The target was a DUF4440 domain-containing protein.

Target sequence: MRRYARQAIFAILLPLSTVAAQQPLSPQLPSQSSHSSALDPLAVPSAVSPLAQPSASPGVLFLYDLEHRFAASVAAGGGKAFATWFADDAVALNNGRPAVLGRGNIAASATWDPHTYQLTWTPQGAQMLPSNDSGFTWGHYEGHSVDQHGQPVVTAGRYITLWKKTADGSWKVVLDASANEPPAAGDCCTLPKP

Starting antibody Fv, numbered sequentially along each chain: VH: EVQLVQSGAEVKKPGSSVKVSCKASGGSIKHDDISWVRQAPGQGLEWMGVIYLIVGATNYAQKFQGRVTITADESTSTAYMELSSLRSEDTAVYYCARKHMHKLDGWSWGQGTLVTVSS VL: NFMLTQPHSVSESPGKTVTISCTRSSGSISDSPVQWYQQRPGSAPTTVIYEDDERPSGVPDRFSGSIDSSSNSASLTISGLKTEDEADYYCQSKDYDTMEDVFGGGTKLTVL

Backbone model:
């Protein structure tokens, strides 16, 4: 019943939502976890991933966990779930489009149905800032749908998500942004295998 | 719907090592988190560590640091846990558990692997 | 790491309601999502609650989860108890300072 009412937003918000759906990312940035398996020899799989990172800081791992929860929530609940992750004063920046200011406006735009539009992303890096109450993730996103003729439509690009711990201890997105990738970037935006 | 199938039971002597496998069916694990949890007879669940496959990073419980190693082979969708310097207290059922990147429905658990350490 | 404390055992009659508590020793229970696992004898655990109060597909709505910040605890509530609910139940959440997962000690539910 609700599906047919939301499809117009799908078209408009997709650019914004691609920004917003730059979804999870997380850590790549190994910063210090004091005894986290830095130099753990088994962080290098013998046959498949000789370049696996030996460790990542607790802050980077936390951002990975946070981004995973965000991505899973959006995969299940679409635009409605997406909007719940934003702080009240959050900003969404879609490449080539006006800024969307505030969670209310983000929620009004973020109404896609996850059964007709699938938004996914692969993180490539993360950094927890020194205060331990804010950090960012970045990576590659893809939006998958079909057009009116049943043909696949794929949108893709780079994203950054800036996270901040709020006064009640929860973490919210305060900035969500997208950027284009180079035209010759076929598989370029797939994370390098470790 | 994804199933985790673990390797069979093992009997080991103190001082040796064991390596338990955990194979996922129905897709790639390259973006998933794979945790290892053990349960001694009559005891509760004890978290041992995790591998975050998207970056290849691991995190181990302090109790097992230096004895446990978690790896994965993405081409076979298989994770591994190796525990060295085995003692009788390491007798337990060892479980792998998967958190799927695109599902918000908790962990999927393997069937468990009994490791018995006896002289 | 913080500790999660559960009662060792609880019992209740079929058709009734039971609540299993999970109290966090330091820091706030609200800092990290709480999961609940059911383990029947001889079986691997299965998830019955994730993200404090959400149910995986296939878990009946008589299972519910909640958070009480004033007692620093999470609760699993099972209404309409059935004999098949007899199992061990574990709460779990992540310690974000160490990124380790912490399990409660487990609660044996007996349905009499």
């Amino acid at each position: 019943m609700r599906r047919y009412a939301r499809q117009a937003i799908f078209a408009i918000l997709l650019p914004l939502s691609t920004v917003a759906a730059q979804q999870p990312l997380s850590p790549q940035l190994p910063s210090q976890s004091s005894h986290s398996s830095a130099l753990d020899p088994l962080a290098v799989p013998s046959a498949v991933s000789p370049l696996a990172q030996p460790s990542a800081s607790p802050g980077v791992l936390f951002l990975y966990d946070l981004e995973h929860r965000f991505a899973a929530s959006v995969a299940a609940g679409g635009g409605k779930a997406f909007a719940t992750w934003f702080a009240d004063d959050a900003v969404a920046l879609n490449n080539g489009r006006p800024a969307v200011l505030g969670r209310g406006n983000i929620a009004a735009s973020a109404t896609w149905d996850p059964h007709t539009y699938q938004l996914t992303w692969t993180p490539q890096g993360a950094q927890m800032l020194p205060s331990n109450d804010s950090g960012f993730t970045w990576g590659h996103y893809e939006g998958h749908s079909v057009d009116q003729h049943g043909q696949p439509v794929v949108t893709a690009g780079r994203y950054i998500t800036l996270w901040k711990k709020t006064a009640d201890g929860s973490w919210k997105v305060v900035l969500d942004a997208s950027a284009n990738e180079p035209p010759a970037a076929g598989d370029c935006c797939t994370l390098p295998k470790p | 719907e994804v199933q985790l199938v673990q390797s069979g039971a093992e009997v080991k002597k103190p001082g040796s090592s064991v390596k338990v496998s955990c194979k996922a069916s129905g897709g790639s694990i390259k973006h998933d988190d794979i945790s290892w949890v053990r349960q001694a007879p009559g005891q509760g669940l004890e978290w041992m560590g995790v591998i975050y496959l998207i970056v290849g990073a691991t995190n181990y419980a302090q109790k097992f640091q230096g004895r446990v190693t978690i790896t994965a082979d993405e081409s076979t969708s298989t994770a591994y846990m190796e525990l060295s310097s085995l003692r009788s207290e390491d007798t337990a059922v060892y479980y792998c558990a998967r958190k799927h990147m695109h599902k918000l429905d908790g962990w999927s658990w393997g069937q468990g692997t009994l490791v018995t350490v006896s002289s | 790491n913080f500790m999660l404390t559960q009662p060792h055992s609880v019992s209740e009659s079929p058709g009734k309601t039971v609540t299993i508590s999970c109290t966090r020793s330091s820091g706030s229970i609200s800092d990290s999502p709480v999961q609940w696992y059911q383990q029947r004898p001889g079986s691997a655990p299965t998830t019955v609650i994730y993200e404090d109060d959400e149910r995986p597909s296939g878990v009946p709505d008589r299972f519910s989860g909640s958070i009480d910040s004033s007692s620093n605890s999470a609760s699993l509530t099972i209404s309409g108890l059935k004999t098949e609910d007899e199992a061990d139940y574990y709460c779990q959440s992540k310690d974000y300072d160490t990124m380790e997962d912490v399990f409660g000690g487990g609660t044996k539910l007996t349905v009499l």

All structures and binding effects described here were predicted by computation, and none was measured.

## Step 1: VH 30

VH K30→R left predicted binding about unchanged. Neither lysine nor arginine made a lasting contact from this CDR-H1 position. The pose shifted and VH D33 gained a hydrogen bond to target H68, without evident benefit. The starting design remained the incumbent, the best variant so far.

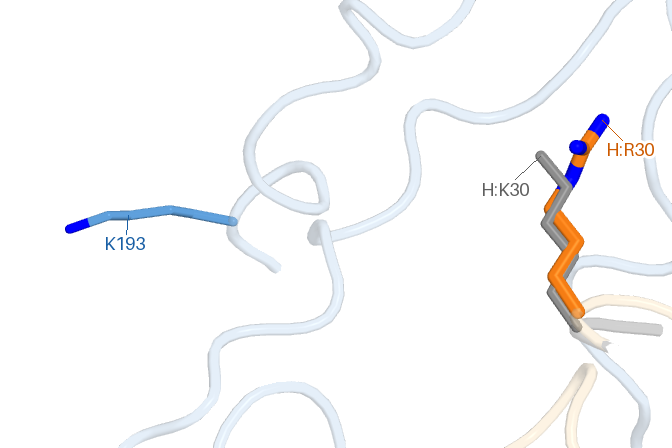
VH K30→R near target K193, with the old side chain gray, the new one orange and the target blue. Throughout, dashed lines are the polar contacts of just the one model drawn; the text goes by what most predictions agree on, which may be fewer bonds.

## Step 2: VH 56

VH G56→L ranked level with the incumbent and was not kept. In CDR-H2, glycine had only grazed target Q53, whereas leucine packed against target L51. The binder also shifted and VH I54 lost its packing on target Y64, so one hydrophobic contact may have replaced another.

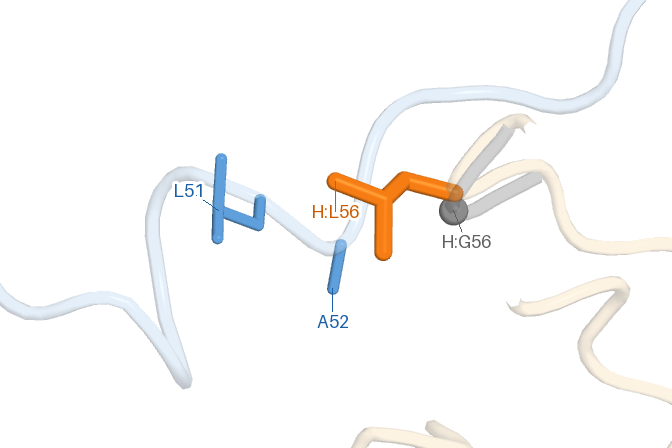
VH G56→L with target L51 and A52.

## Step 3: VH 102

The predicted effect of VH H102→S was neutral, and the incumbent stayed. The CDR-H3 histidine had rested on target T120, while serine only brushed target A72 and A75. VH I54 again came away from target Y64. Neither lost contact appeared essential.

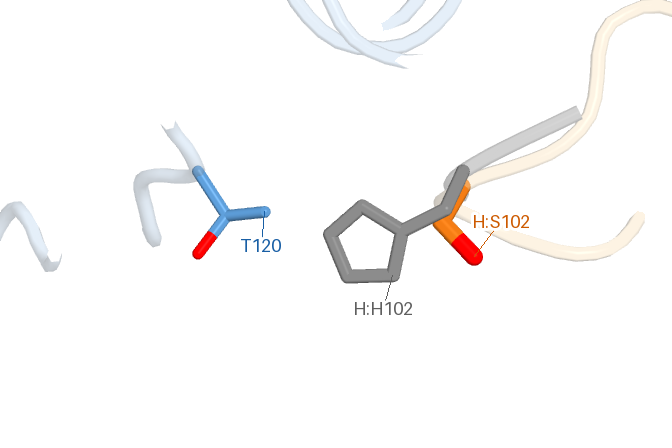
VH H102→S with target T120.

## Step 4: VH 99, VL 51 and 97

Together, VH K99→L, VL E51→D and VL D97→I left predicted binding essentially unchanged and were not kept. In CDR-H3, leucine preserved packing on target H68 but gave up the salt bridge to target D65. In CDR-L2, the shorter aspartate lost the salt bridge to target R69. VL 97 skimmed target P58 before and after. A new hydrogen bond from VL Y96 to target R69 may have offset some of the losses.

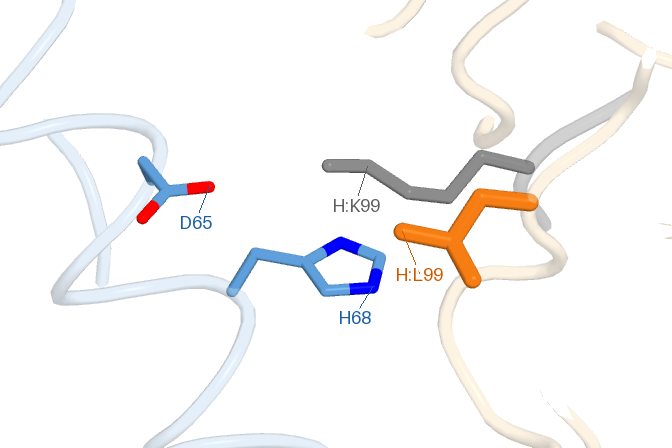
VH K99→L with target D65 and H68.

## Step 5: VH 99 and 103, VL 99

The combination of VH K99→H, VH K103→Y and VL M99→Y ranked far worse and was dropped. Previously, VH K99 had paired with target D65, VH K103 had lightly touched target H68 and A72, and VL M99 had packed against target P58, L61 and F62. The variant could not be placed reliably, so its contacts were unknown. Tyrosine may have been too bulky at VL 99, but no single substitution could be blamed.

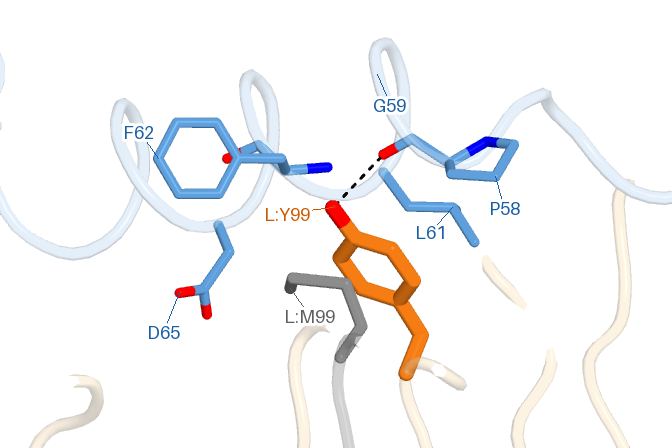
VL M99→Y with target P58, L61, F62 and D65.

## Step 6: VH 99

VH K99→R improved predicted binding and gave a new incumbent. Arginine retained the salt bridge to target D65 and the packing on target H68, and added a hydrogen bond to that histidine. Its guanidinium group offers more hydrogen-bond donors than lysine's amine, which may have helped it engage both residues. VL M99 lost its packing on target P58.

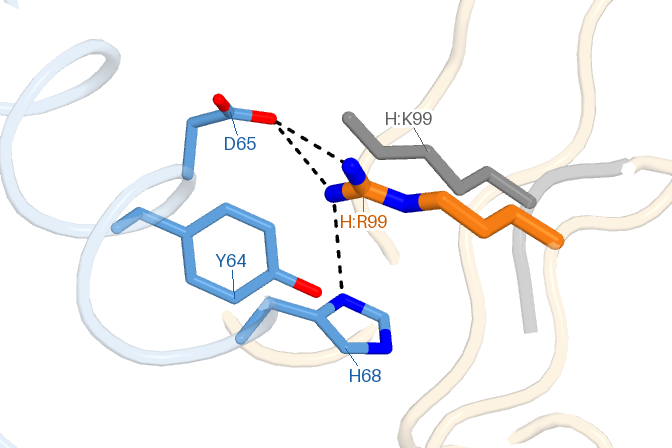
VH K99→R with target Y64, D65 and H68.

## Step 7: VH 104

VH L104→A had a positive predicted effect and was carried forward. The CDR-H3 leucine had lain against target A72 and S73, while alanine kept only the former. The smaller side chain may have let the loop settle better against the helix as the pose shifted, though the contacts alone did not explain the gain.

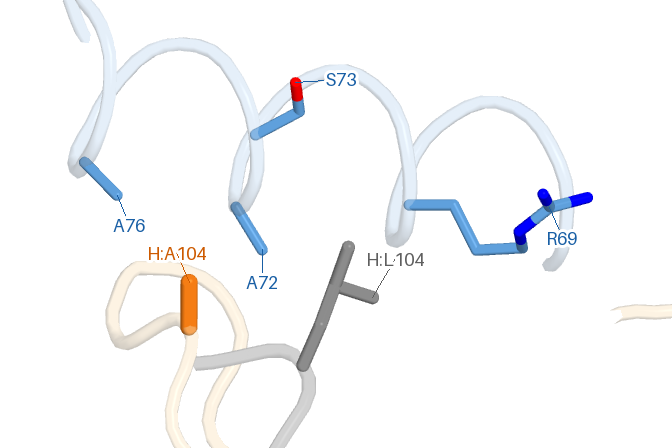
VH L104→A with target R69, A72, S73 and A76.

## Step 8: VH 52, 59 and 101

With VH Y52→F, N59→Y and M101→Q, predicted binding was reduced, so the incumbent stood. VH F52 maintained packing on target L61, and VH Y59 gained both that contact and a hydrogen bond to the backbone of target A56. VH M101, however, had packed against target E67, H68, A71 and P123, where glutamine made only a backbone hydrogen bond to H68. VL K94 also left target D65. Losing methionine's nonpolar packing was a plausible cause, although it was not isolated.

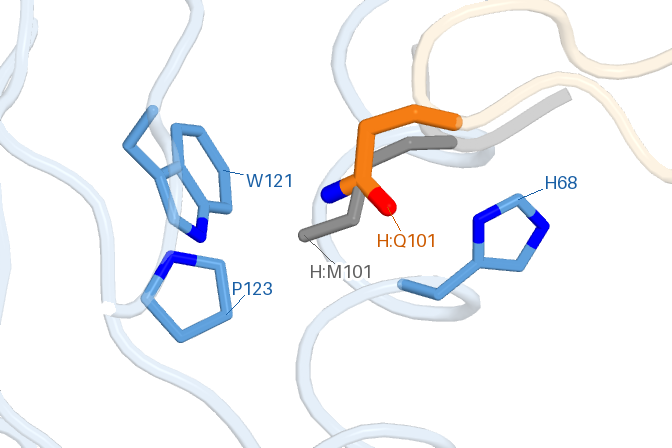
VH M101→Q with target H68, W121 and P123, the old binder overlaid on the new pose.

## Step 9: VL 98

VL T98→K made no appreciable difference to the ranking and was set aside. Although the pose moved, neither residue held a persistent contact from this CDR-L3 position, so the added charge apparently found no partner.

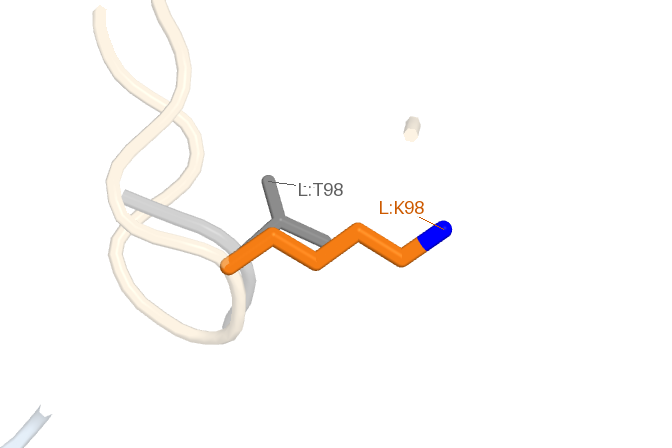
VL T98→K, the old binder overlaid on the new pose, with no target residue near enough to draw.

## Step 10: VH 52, 54 and 58

The variant carrying VH Y52→F, I54→S and T58→I ranked better and became the incumbent. Within CDR-H2, phenylalanine packed against target Y64 as well as L61, and isoleucine reached target Q53 where threonine had made no stable contact. Serine traded packing on target P123 for glancing contact with it and target T122.

In the shifted pose, VH H31 hydrogen-bonded to target T122, VH D33 did so to target H68, and VH V55 met target Q124, while VL Y96 lost its hydrogen bond to target D65. Broader VH contact may have explained the gain, which belonged to the three substitutions jointly.

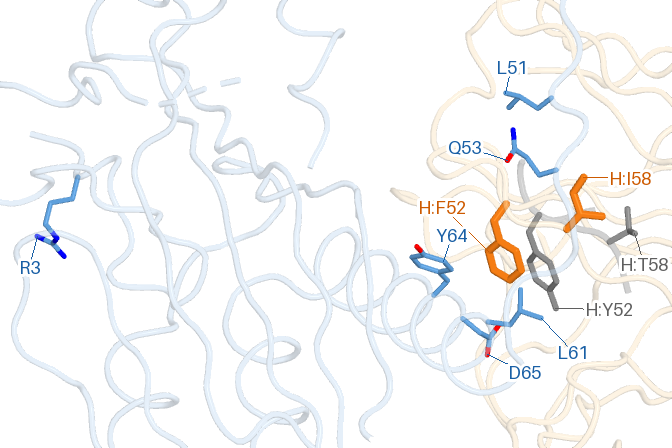
VH T58→I and Y52→F with target L51, Q53, L61 and Y64.

## Step 11: VL 96

After VL Y96→F, predicted binding was about the same, and tyrosine was retained. Both rings lay against target F62, suggesting that the hydroxyl contributed little in this background.

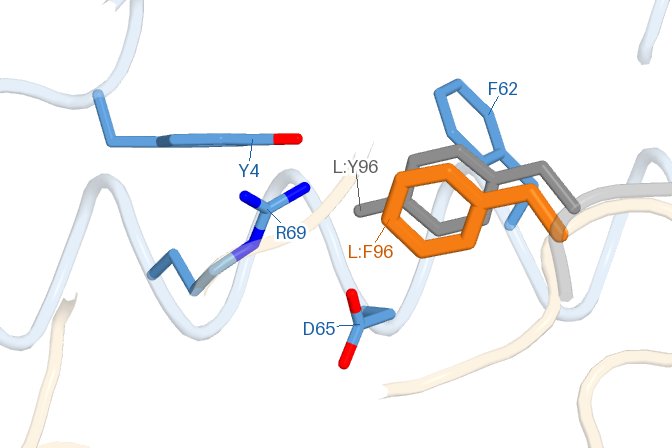
VL Y96→F with target F62, D65 and R69.

## Step 12: VH 56

VH G56→A had a negligible predicted effect and was not adopted. Glycine had just brushed target L51, and alanine made no regular contact. As with leucine earlier, a side chain here seemed tolerated but brought no advantage.

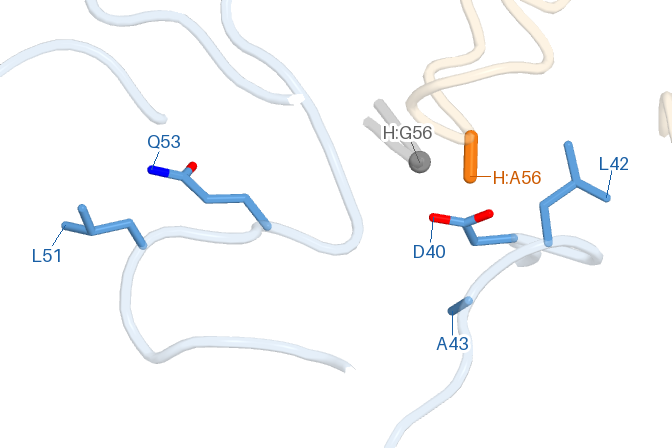
VH G56→A with target residues including L51 and Q53.

## Step 13: VL 94

VL K94→H sharply reduced predicted binding and was discarded. The CDR-L3 lysine had packed against target D65, a contact histidine lacked. Being shorter and mostly neutral, histidine probably complemented this acidic spot poorly. VL Y96 gained packing and a hydrogen bond with target D65 in the altered pose, but these did not compensate.

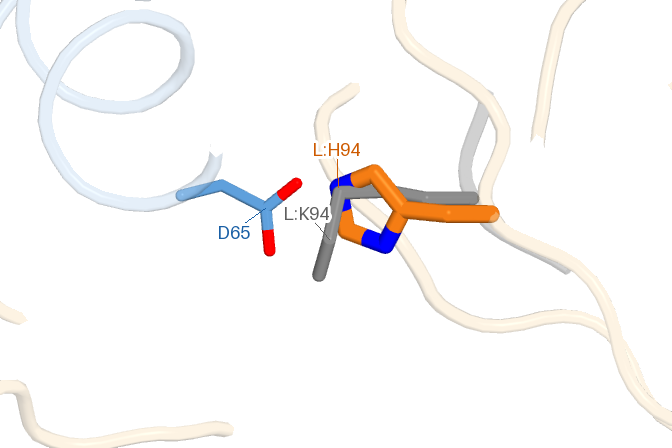
VL K94→H with target D65.

## Step 14: VH 102, VL 96 and 99

For VH H102→Y, VL Y96→F and VL M99→L, the predicted effect was strongly negative, and the incumbent stayed. VH Y102 kept histidine's contacts with target T120 and the W121 backbone, adding packing on W121 and a hydrogen bond to target T122. VL F96 still met target F62. VL L99 held target L61 and F62 but lost P58 and D65.

As the pose moved, VH R99 and H100 lost their backbone hydrogen bonds to target H68, and VH M101 left target E67. Since VL Y96→F alone had been neutral, the other substitutions, or the combination, probably unsettled CDR-H3.

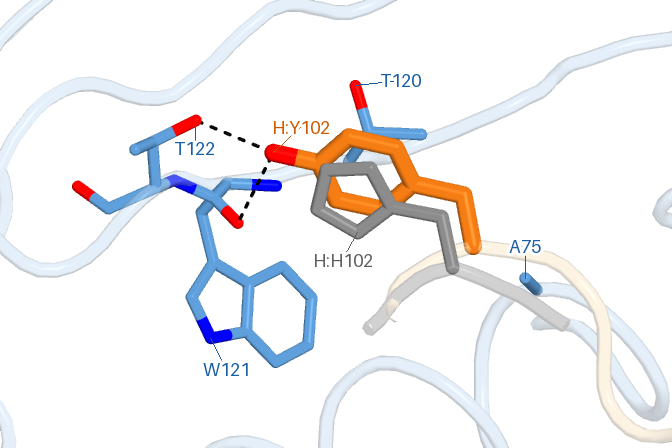
VH H102→Y with target A75, T120, W121 and T122.

## The final design and the target's preferences

The best design came from step 10 and ranked far better than the start. It carried VH Y52→F, I54→S, T58→I, K99→R and L104→A, and its interface was predicted with confidence.

Final sequence: VH: EVQLVQSGAEVKKPGSSVKVSCKASGGSIKHDDISWVRQAPGQGLEWMGVIFLSVGAINYAQKFQGRVTITADESTSTAYMELSSLRSEDTAVYYCARRHMHKADGWSWGQGTLVTVSS VL: NFMLTQPHSVSESPGKTVTISCTRSSGSISDSPVQWYQQRPGSAPTTVIYEDDERPSGVPDRFSGSIDSSSNSASLTISGLKTEDEADYYCQSKDYDTMEDVFGGGTKLTVL

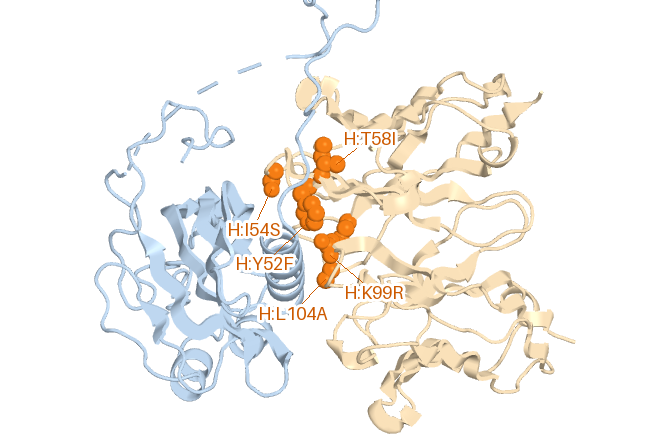
The final complex, with the target pale blue, the binder pale orange and side chains differing from the start as orange spheres.

The predictions favored long, basic side chains around target D65: arginine at VH 99, which also engaged target H68, and lysine at VL 94. They preferred a small residue at VH 104, against target A72. Nonpolar packing came from methionine at VH 101, between target H68 and P123, and from VL M99 and aromatic rings at VH 52 and VL 96, across target L61, F62 and Y64. VH F52, S54 and I58 were favored as a set.

The substitutions tried at VH 30, VH 56 and VL 98 mattered little. The clearest choice to avoid was histidine at VL 94. Glutamine at VH 101, tyrosine at VH 102 and replacements of VL M99 were disfavored only within combinations, where extra contacts did not ensure better predicted binding.